# Fitting a minibinder to a Pseudomonas DUF192 protein

A lone tryptophan marks the binding site on this DUF192 domain-containing protein from Pseudomonas. The binder has 67 residues in three helices. All structures and binding outcomes here are computed, not measured.

Target sequence: MALRFWYQACAALSLVTCQYVFALEPPPSERCALKFNNGASLTVPVARTSKEMRQGLMGRTDPTPGMLFVWSKPGIRGVWMKNTKAPLSAAWIDGRGEIQAVLDLNPLSTEKRSSFLPAIAILELPRGTFESIGVGTGSRVQGACLPRR

Starting binder: LDELEQFVREMVDTYRRRGNISPAEKRRFLRALRRNLKRYVEYRKASDAEKRRIARMWRAARAAVLA

Backbone model:
């Protein structure tokens, strides 16, 4: 029995793993310019559909520039780090455009963190970014993508 | 209320990890937290017992931030 047939079978398995890479969801195309009350600004991709939100920043080693999750109505909103390797922080944004809380998130954790007040959006940024731009709990944010209230 | 208390603790822990926090930043954080806990009392229509527990959460968070 020739060893060459053994090596050919291993090569076929390598092609199967390449097919899984093609199954990844494309990143959201919508972008939103956010402006904060201290003068800082960011432009981030916007996730609106449940499919976009489930994917989030999943599988990325470099999460830059972050992601904004936006709902049409205020509600109790949760976030988790399932399959999300990058170290992130999350800010919950209420209907007034105020950041009600900022939490550091544990990479790959399946534990869901839900707001205690209604939120219209969650902003995920690379860990340390909120600090570097001087934005935190009590900051106000504006952007065309955020529902008016 | 157990979920609220955990969330508030995590907010304080996230905030405190920053290090070298100015007194003005501490006041901003605490003012916003106090305001949001008052909003939560109204949102939940909290009982008198729940209001007292939330007041204790506020005092513990303030002490941790100012320590």
């Amino acid at each position: 029995m020739a060893l060459r047939f053994w090596y050919q079978a291993c090569a076929a398995l390598s092609l199967v793993t390449c097919q899984y890479v093609f199954a990844l969801e494309p990143p959201p195309s919508e972008r939103c310019a956010l402006k904060f009350n201290n003068g800082a600004s960011l432009t981030v991709p916007v996730a609106r559909t449940s499919k976009e939100m489930r994917q989030g920043l999943m599988g990325r080693t470099d999460p830059t520039p972050g992601m904004l999750f936006v709902w049409s109505k205020p509600g109790i909103r949760g976030v988790w780090m399932k399959n999300t390797k990058a170290p992130l922080s999350a800010a919950w944004i209420d209907g007034r455009g105020e950041i009600q809380a900022v939490l550091d998130l544990n990479p790959l954790s399946t534990e869901k963190r839900s707001s205690f007040l209604p939120a219209i959006a969650i902003l995920e940024l690379p860990r340390g970014t909120f600090e570097s731009i001087g934005v935190g709990t009590g900051s106000r944010v504006q952007g065309a993508c955020l529902p008016r209230r | 209320l157990d979920e609220l208390e955990q969330f508030v603790r995590e907010m304080v822990d996230t905030y405190r990890r920053r290090g070298n926090i100015s007194p003005a930043e501490k006041r901003r954080f605490l003012r916003a937290l106090r305001r949001n806990l008052k909003r939560y009392v109204e949102y939940r229509k909290a009982s008198d017992a729940e209001k007292r527990r939330i007041a204790r959460m506020w005092r513990a968070a303030r002490a941790a931030v100012l320590a």

Each mutant is made from, and compared with, the best design so far, called the working design. Mutated residues always belong to the binder, and the residues they touch belong to the target.

## Mutant 1

Asn36Gln and Arg39Glu alter helix 2. Asn36 hydrogen-bonds to the target's Gln100 backbone, and Arg39 pairs with Asp94 and Glu98 while lying near Arg96. Does the mutant lose affinity?

No, predicted affinity is preserved, and the starting design stays. Gln36 keeps the hydrogen bond, and Glu39 pairs with Arg96 instead. This mixed-charge patch seems to offer a partner for either charge.

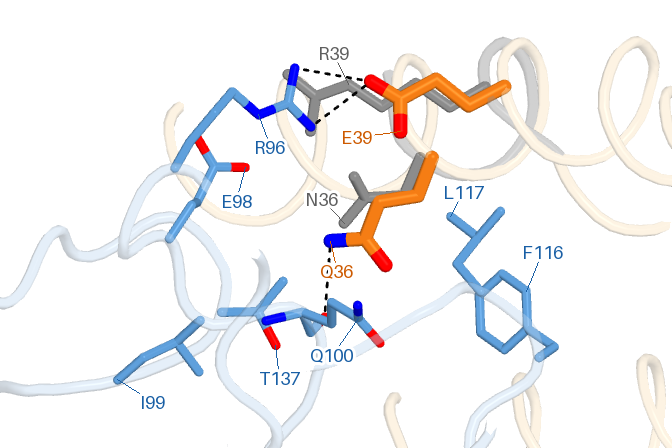
Asn36Gln and Arg39Glu near Arg96, Glu98 and Gln100, with old side chains gray, new ones orange and target residues blue. Only one of the repeated predictions is pictured each time, with dashes for its possible hydrogen bonds; some don't hold up in repeat predictions, and the text doesn't count them.

## Mutant 2

Asp13Ala replaces a helix 1 residue with no steady target contact, and Tyr43Met a helix 2 ring resting on Ile76, Leu117 and Pro118. Is this a better binder?

Yes, it is predicted to be, and both mutations carry forward. Met43 keeps only Leu117 and Pro118, while binder Arg28 gains a hydrogen bond to the Thr137 backbone. Alanine may steady the helix, but neither mutation is tested alone.

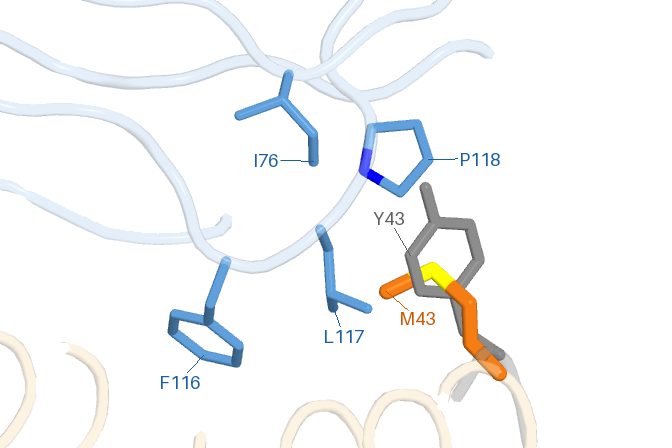
Tyr43Met beside Ile76, Leu117 and Pro118.

## Mutant 3

Arg28Lys, Asn36Phe and Tyr40Phe all fall in helix 2. Arg28 touches Thr137 and Gly138, Asn36 touches Phe116 and Leu117, and Tyr40 touches Phe116. Where does this mutant stand against the working design?

Far behind in predicted binding. No reliable binding geometry emerges, so the loss cannot be traced to any one mutation.

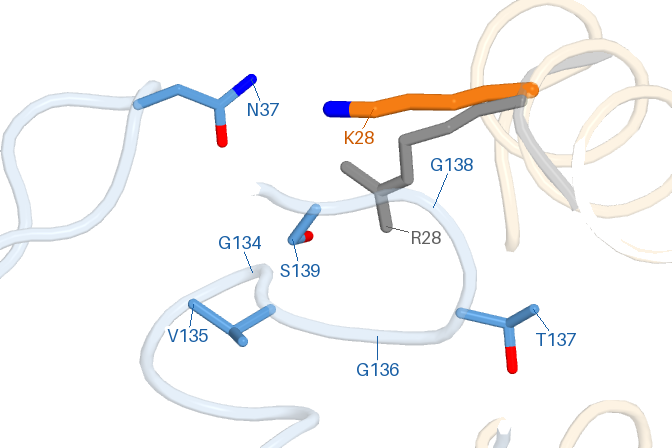
Arg28Lys, overlaid on the earlier design's pose, near Thr137 and Gly138.

## Mutant 4

Arg28Lys is now paired with Ala46Leu. Arg28 bonds to the Thr137 backbone, whereas Ala46, in a loop, has no lasting contact. Does binding rise?

No, predicted binding falls. Lys28 stays against Gly138 but bonds to Ser139 instead, Leu46 finds no partner, and binder Met43 loses Leu117. Lysine may be a poor substitute for arginine's broad hydrogen-bonding tip, though the loop change could also matter.

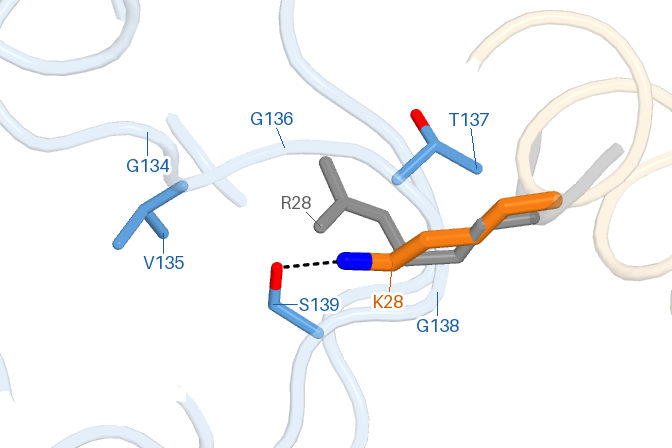
Arg28Lys beside Thr137, Gly138 and Ser139.

## Mutant 5

Arg28Tyr changes the residue at Thr137 and Gly138, and Asn36Met the one against Phe116 and Leu117. Tighter or looser?

Much looser, by prediction. Tyr28 bonds to the Gly138 backbone, Met36 keeps only Leu117, and helix 1 sheds contacts with Arg113 and Ser115. The two substitutions may disturb how the whole binder sits.

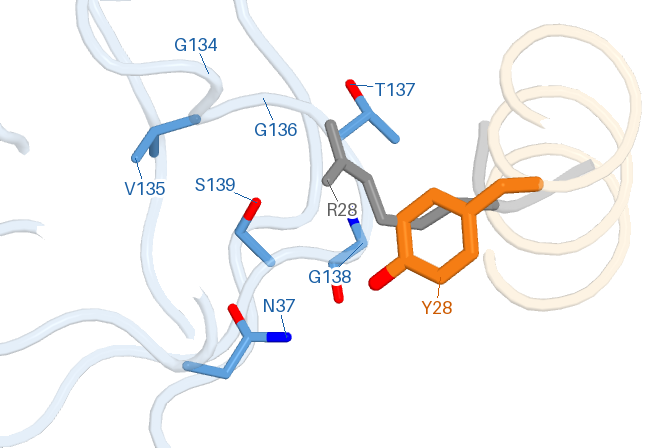
Arg28Tyr beside Thr137 and Gly138.

## Mutant 6

This mutant combines Glu10Asp, Arg18Lys and Met43Tyr. In helix 1, Glu10 pairs with Arg113 and touches Leu103, and Arg18 lies against Glu131. Met43 touches Leu117 and Pro118. Is affinity lost?

No, computed affinity holds, and the working design is unchanged. Asp10 keeps the salt bridge, Lys18 keeps Glu131, and Tyr43 regains Ile76, while binder Arg28 loses its contacts. Gains and losses may cancel.

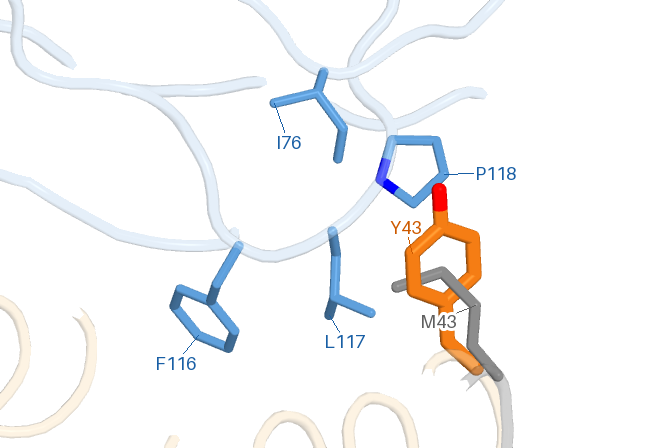
Met43Tyr beside Ile76, Leu117 and Pro118.

## Mutant 7

Leu4Asp alters a helix 1 contact with Phe116, while Arg28Leu and Phe29Val alter two helix 2 contacts with Thr137. Do they make a better binder?

No, the prediction is a far poorer one, with no dependable placement on the target. A charge against Phe116, a lost hydrogen bond and a smaller side chain at 29 are all plausible costs.

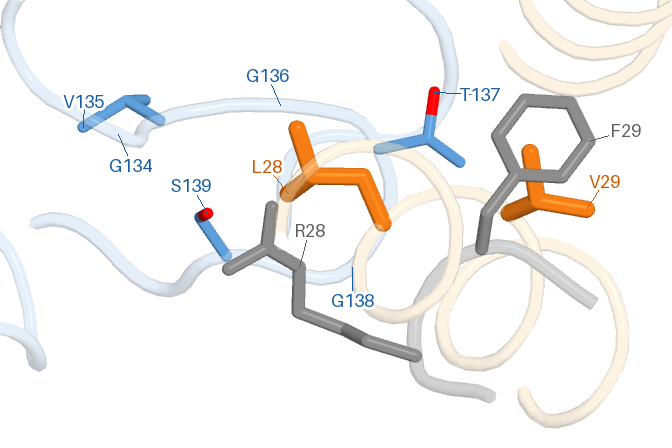
Arg28Leu and Phe29Val, overlaid on the earlier design's pose, near Thr137 and Gly138.

## Mutant 8

Glu3Pro joins Glu10Asp and Arg18Lys. Glu3, at the start of helix 1, has no steady partner, while Glu10 meets Leu103 and Arg113, and Arg18 meets Glu131. Where does this mutant stand?

Ahead in predicted binding, so all three mutations are kept. Asp10 and Lys18 retain their charged partners, and binder Arg17 gains a salt bridge with Glu131 and contact with Arg127. Binder Arg28 loses its hydrogen bond, which therefore seems dispensable.

Pro3 makes no steady contact, but proline suits a helix's first turn and may stiffen it. Mutant 6 shares the other two mutations without gaining, which hints at the proline, although position 43 also differs.

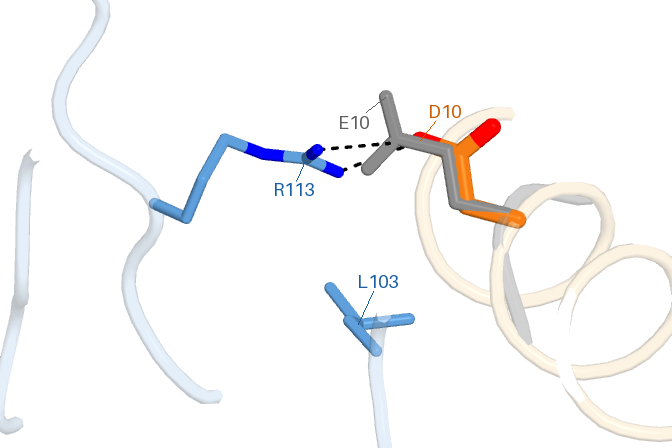
Glu10Asp beside Leu103 and Arg113.

## Mutant 9

Asn36Asp, Leu37Asn and Tyr40Thr change three helix 2 residues that touch Phe116. Asn36 also bonds to the Gln100 backbone, and both it and Tyr40 reach Leu117. Does binding rise?

No, modelled binding falls steeply. All three positions lose Phe116, Asp36 lacks the hydrogen bond, and Thr40 only grazes Leu117. Small polar side chains probably cover this hydrophobic loop poorly.

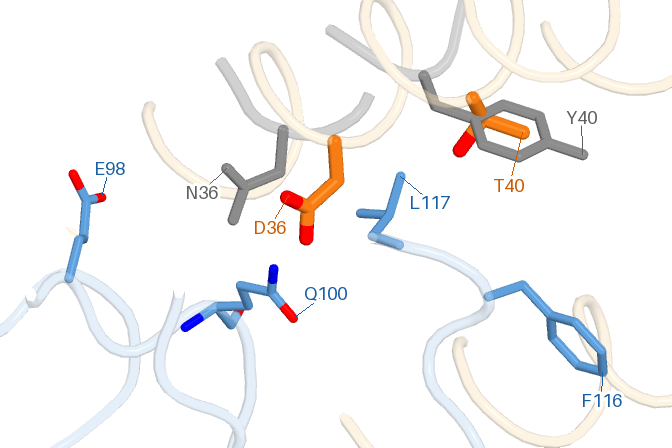
Asn36Asp and Tyr40Thr near Gln100, Phe116 and Leu117.

## Mutant 10

Asn36Gln lengthens the amide that meets Gln100, Phe116 and Leu117, and Ala60Leu enlarges a helix 3 residue with no target partner. Tighter or looser?

Neither, really, in the prediction, so neither mutation is kept. Gln36 touches the same three residues but bonds to Glu98, and Leu60 makes no lasting contact. As in mutant 1, glutamine appears tolerated.

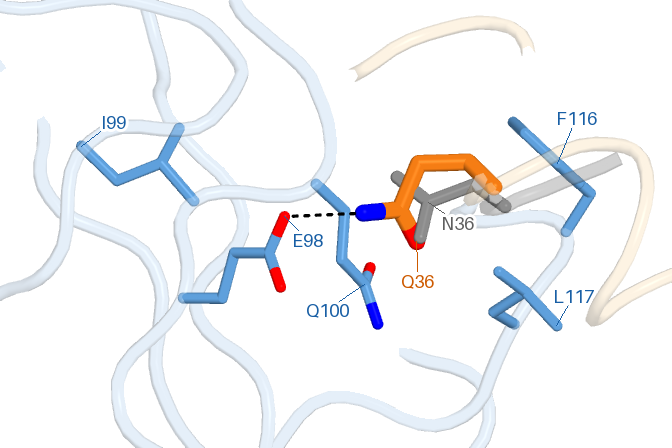
Asn36Gln beside Glu98, Gln100, Phe116 and Leu117.

## Mutant 11

The mutations are Arg17Tyr, Arg28Ile and Asn36Asp. Arg17, in helix 1, forms salt bridges with Asp104 and Glu131. Arg28 now only brushes the loop around Thr137, and Asn36 bonds to the Gln100 backbone. Is affinity lost?

Yes, predicted affinity drops sharply, and the binder's position is uncertain. Tyrosine cannot replace two salt bridges, and aspartate may be repelled by the target's Glu98, but the effects cannot be separated.

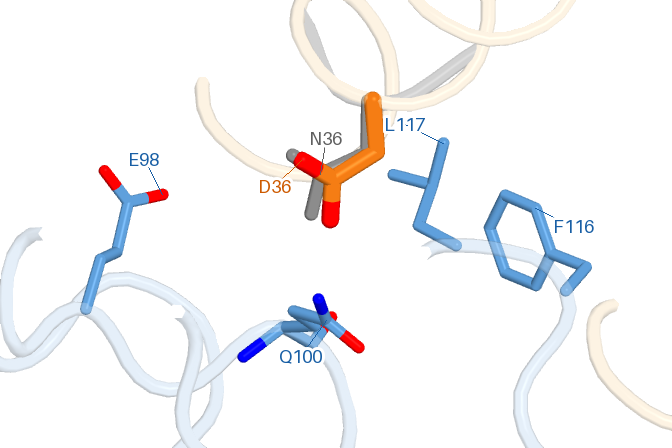
Asn36Asp, overlaid on the earlier design's pose, near Glu98 and Gln100.

## Mutant 12

Asn36Phe and Met43Tyr put two rings on helix 2. Asn36 meets Gln100, Phe116 and Leu117, and Met43 meets Leu117 and Pro118. Is this the better binder?

Yes, by prediction, and it becomes the working design. Phe36 gives up the hydrogen bond and Phe116 but lies against Gln100 and Leu117, while Tyr43 adds Ile76. Binder Pro3 now reaches Phe116, and binder Arg39 regains Glu98.

The rings probably cover the Leu117 region well together. Both have appeared without success, in mutants 3 and 6, so the accompanying mutations seem to matter.

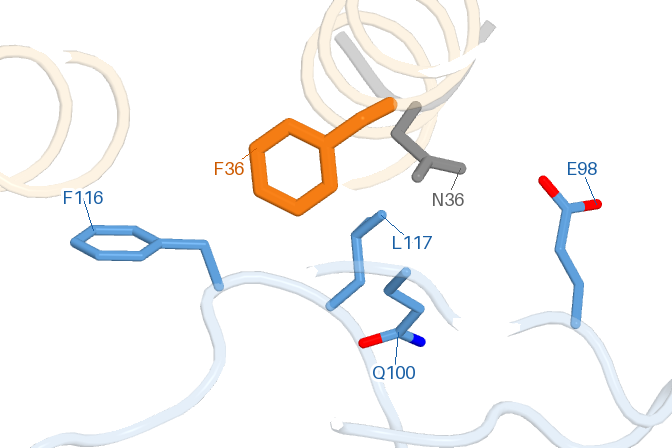
Asn36Phe beside Gln100, Phe116 and Leu117.

## Mutant 13

Met11Trp enlarges a helix 1 residue lying on Ala101 and Leu103, and Arg39Ala removes the partner of Asp94 and Glu98. Where does this mutant stand?

Far behind in computed binding, without a trustworthy pose. Tryptophan may be too bulky against that strand, and alanine offers the charged patch nothing. Either could be responsible.

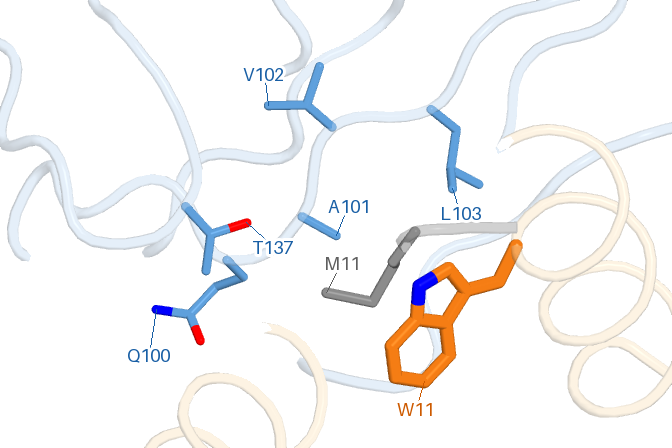
Met11Trp near Ala101, Val102 and Leu103.

## Mutant 14

Pro3Ser and Phe7Lys alter helix 1. Pro3 touches Phe116, and Phe7 nestles among Trp92, Ala101, Leu103 and Phe116. Does binding rise?

No, it is predicted to fall. Ser3 still touches Phe116. Lys7 bonds to the backbone of Ser114 and Ser115 but loses Trp92 and Ala101. Those bonds probably cannot make up for a ring that fills a hydrophobic pocket.

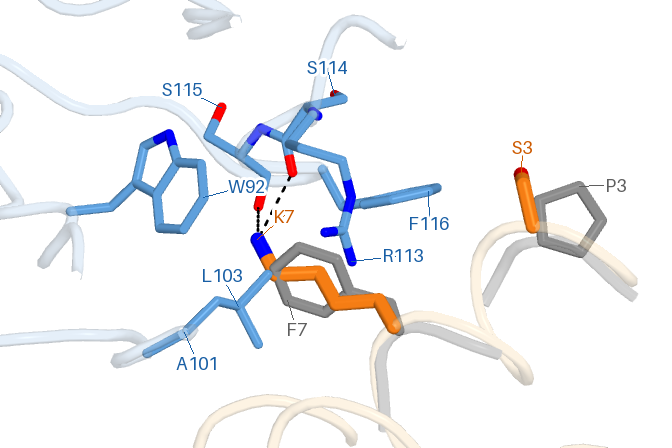
Phe7Lys and Pro3Ser near Trp92, Leu103, Ser114, Ser115 and Phe116.

## Mutant 15

Phe29Tyr adds a hydroxyl to the ring against Thr137, and Phe36Met replaces the ring against Gln100 and Leu117. Tighter or looser?

Far looser in the prediction, which yields no convincing complex. Methionine at 36 also features in the large loss of mutant 5, so hydrophobicity alone may not suffice there. The new hydroxyl could be costly too.

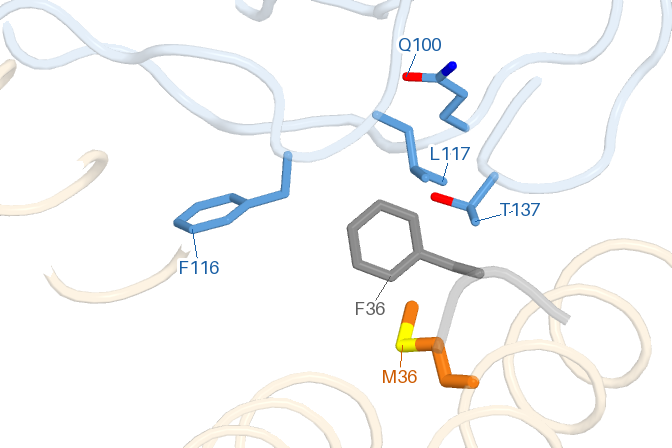
Phe36Met, overlaid on the earlier design's pose, near Gln100 and Leu117.

## Mutant 16

Phe7Leu shrinks the residue in the Trp92 pocket, and Arg35Gln neutralizes the helix 2 partner of Glu98. Is affinity lost?

Yes, modelled affinity is lost. Leu7 keeps Leu103 and Phe116 but, like lysine, misses Trp92 and Ala101. Gln35 has no steady contact. A partly empty pocket and a missing salt bridge may both contribute.

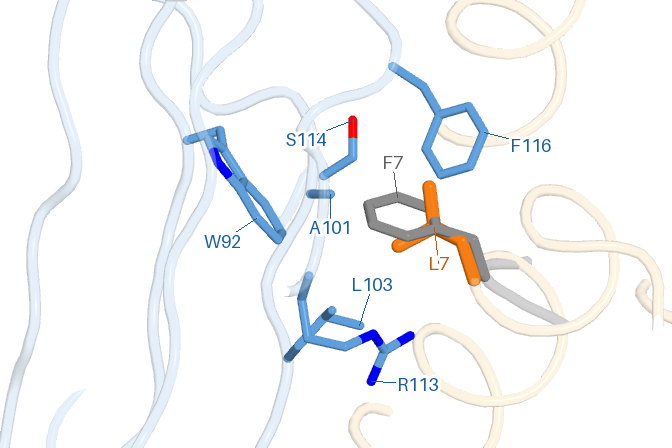
Phe7Leu near Trp92, Ala101, Leu103 and Phe116.

## Mutant 17

This mutant carries Pro3Glu, Lys18Arg and Asn20Gly. Pro3 touches Phe116, Lys18 touches Glu131, and Asn20 sits in a loop without a target partner. Is it a better binder?

No, it is predicted to be much poorer. Glu3 and Arg18 keep the same partners and Gly20 has none, so contacts do not explain the drop. Losing proline and adding glycine may make the binder too flexible.

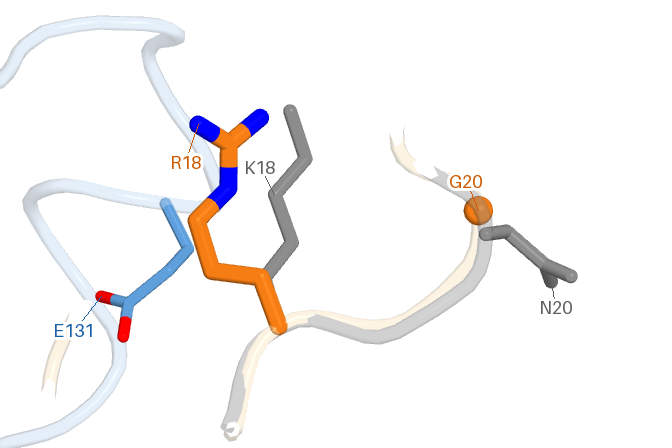
Lys18Arg and Asn20Gly, shown with Glu131.

## Mutant 18

Pro3Ala changes a contact with Phe116. Arg53Glu, in helix 3, and Ala67Ser, at the chain's end, change residues with no steady partners. Where does this mutant stand?

Behind the working design in predicted binding. Ala3 still touches Phe116 and the other two make no contact, leaving the loss unexplained by contacts. Every replacement of Pro3 accompanies a decline, though always alongside other mutations.

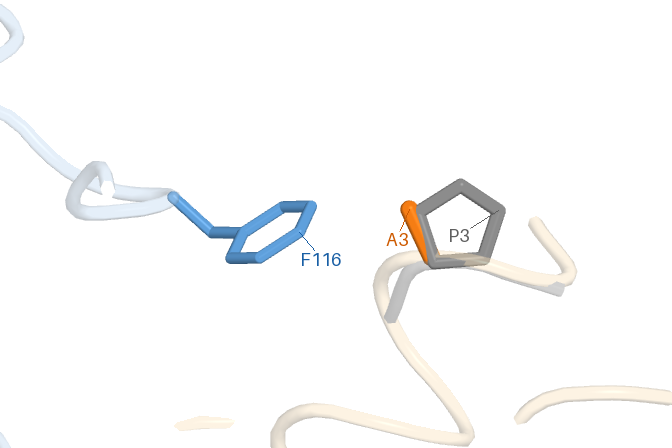
Pro3Ala beside Phe116.

## What the target favors

The best design is mutant 12, predicted to bind far better than the start, with a confidently modelled interface. It carries Glu3Pro, Glu10Asp, Asp13Ala, Arg18Lys and Asn36Phe, with position 43 back to tyrosine.

Final binder: LDPLEQFVRDMVATYRRKGNISPAEKRRFLRALRRFLKRYVEYRKASDAEKRRIARMWRAARAAVLA

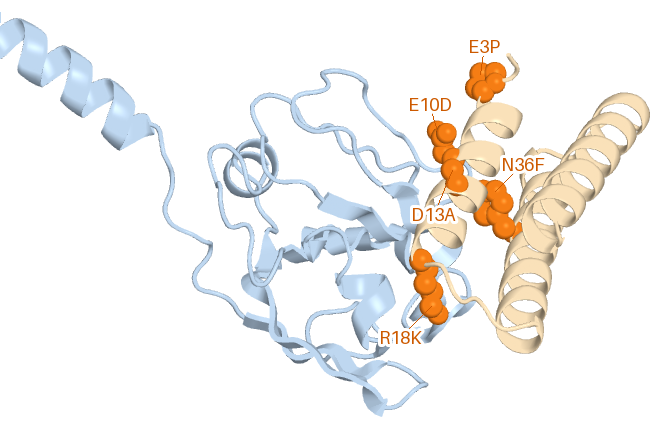
The final complex, with the target pale blue, the binder pale orange and side chains that differ from the start as orange spheres.

The predictions favor a hydrophobic center. On binder helix 1, Phe7 fills the pocket at the target's Trp92, Met11 lies on Ala101 and Leu103, and Pro3 and Leu4 meet Phe116. On helix 2, aromatic side chains at 36, 40 and 43 cover the target's Phe116–Pro118 loop, and Phe29 rests on Thr137.

Around that center, the favored binder matches the target's charges: an acid at 10 for Arg113, arginine at 17 for Asp104 and Glu131, and arginines at 35 and 39 for Glu98 and Asp94, although glutamate at 39 appears tolerated. Binder Thr14 adds a hydrogen bond to the Asp104 backbone.

With the caution that these mutations all come in groups, the predictions argue against losing the ring at 7, placing small polar residues against Phe116, using aspartate or methionine at 36, adding bulk at 11, and replacing the binder's Pro3 or Arg28.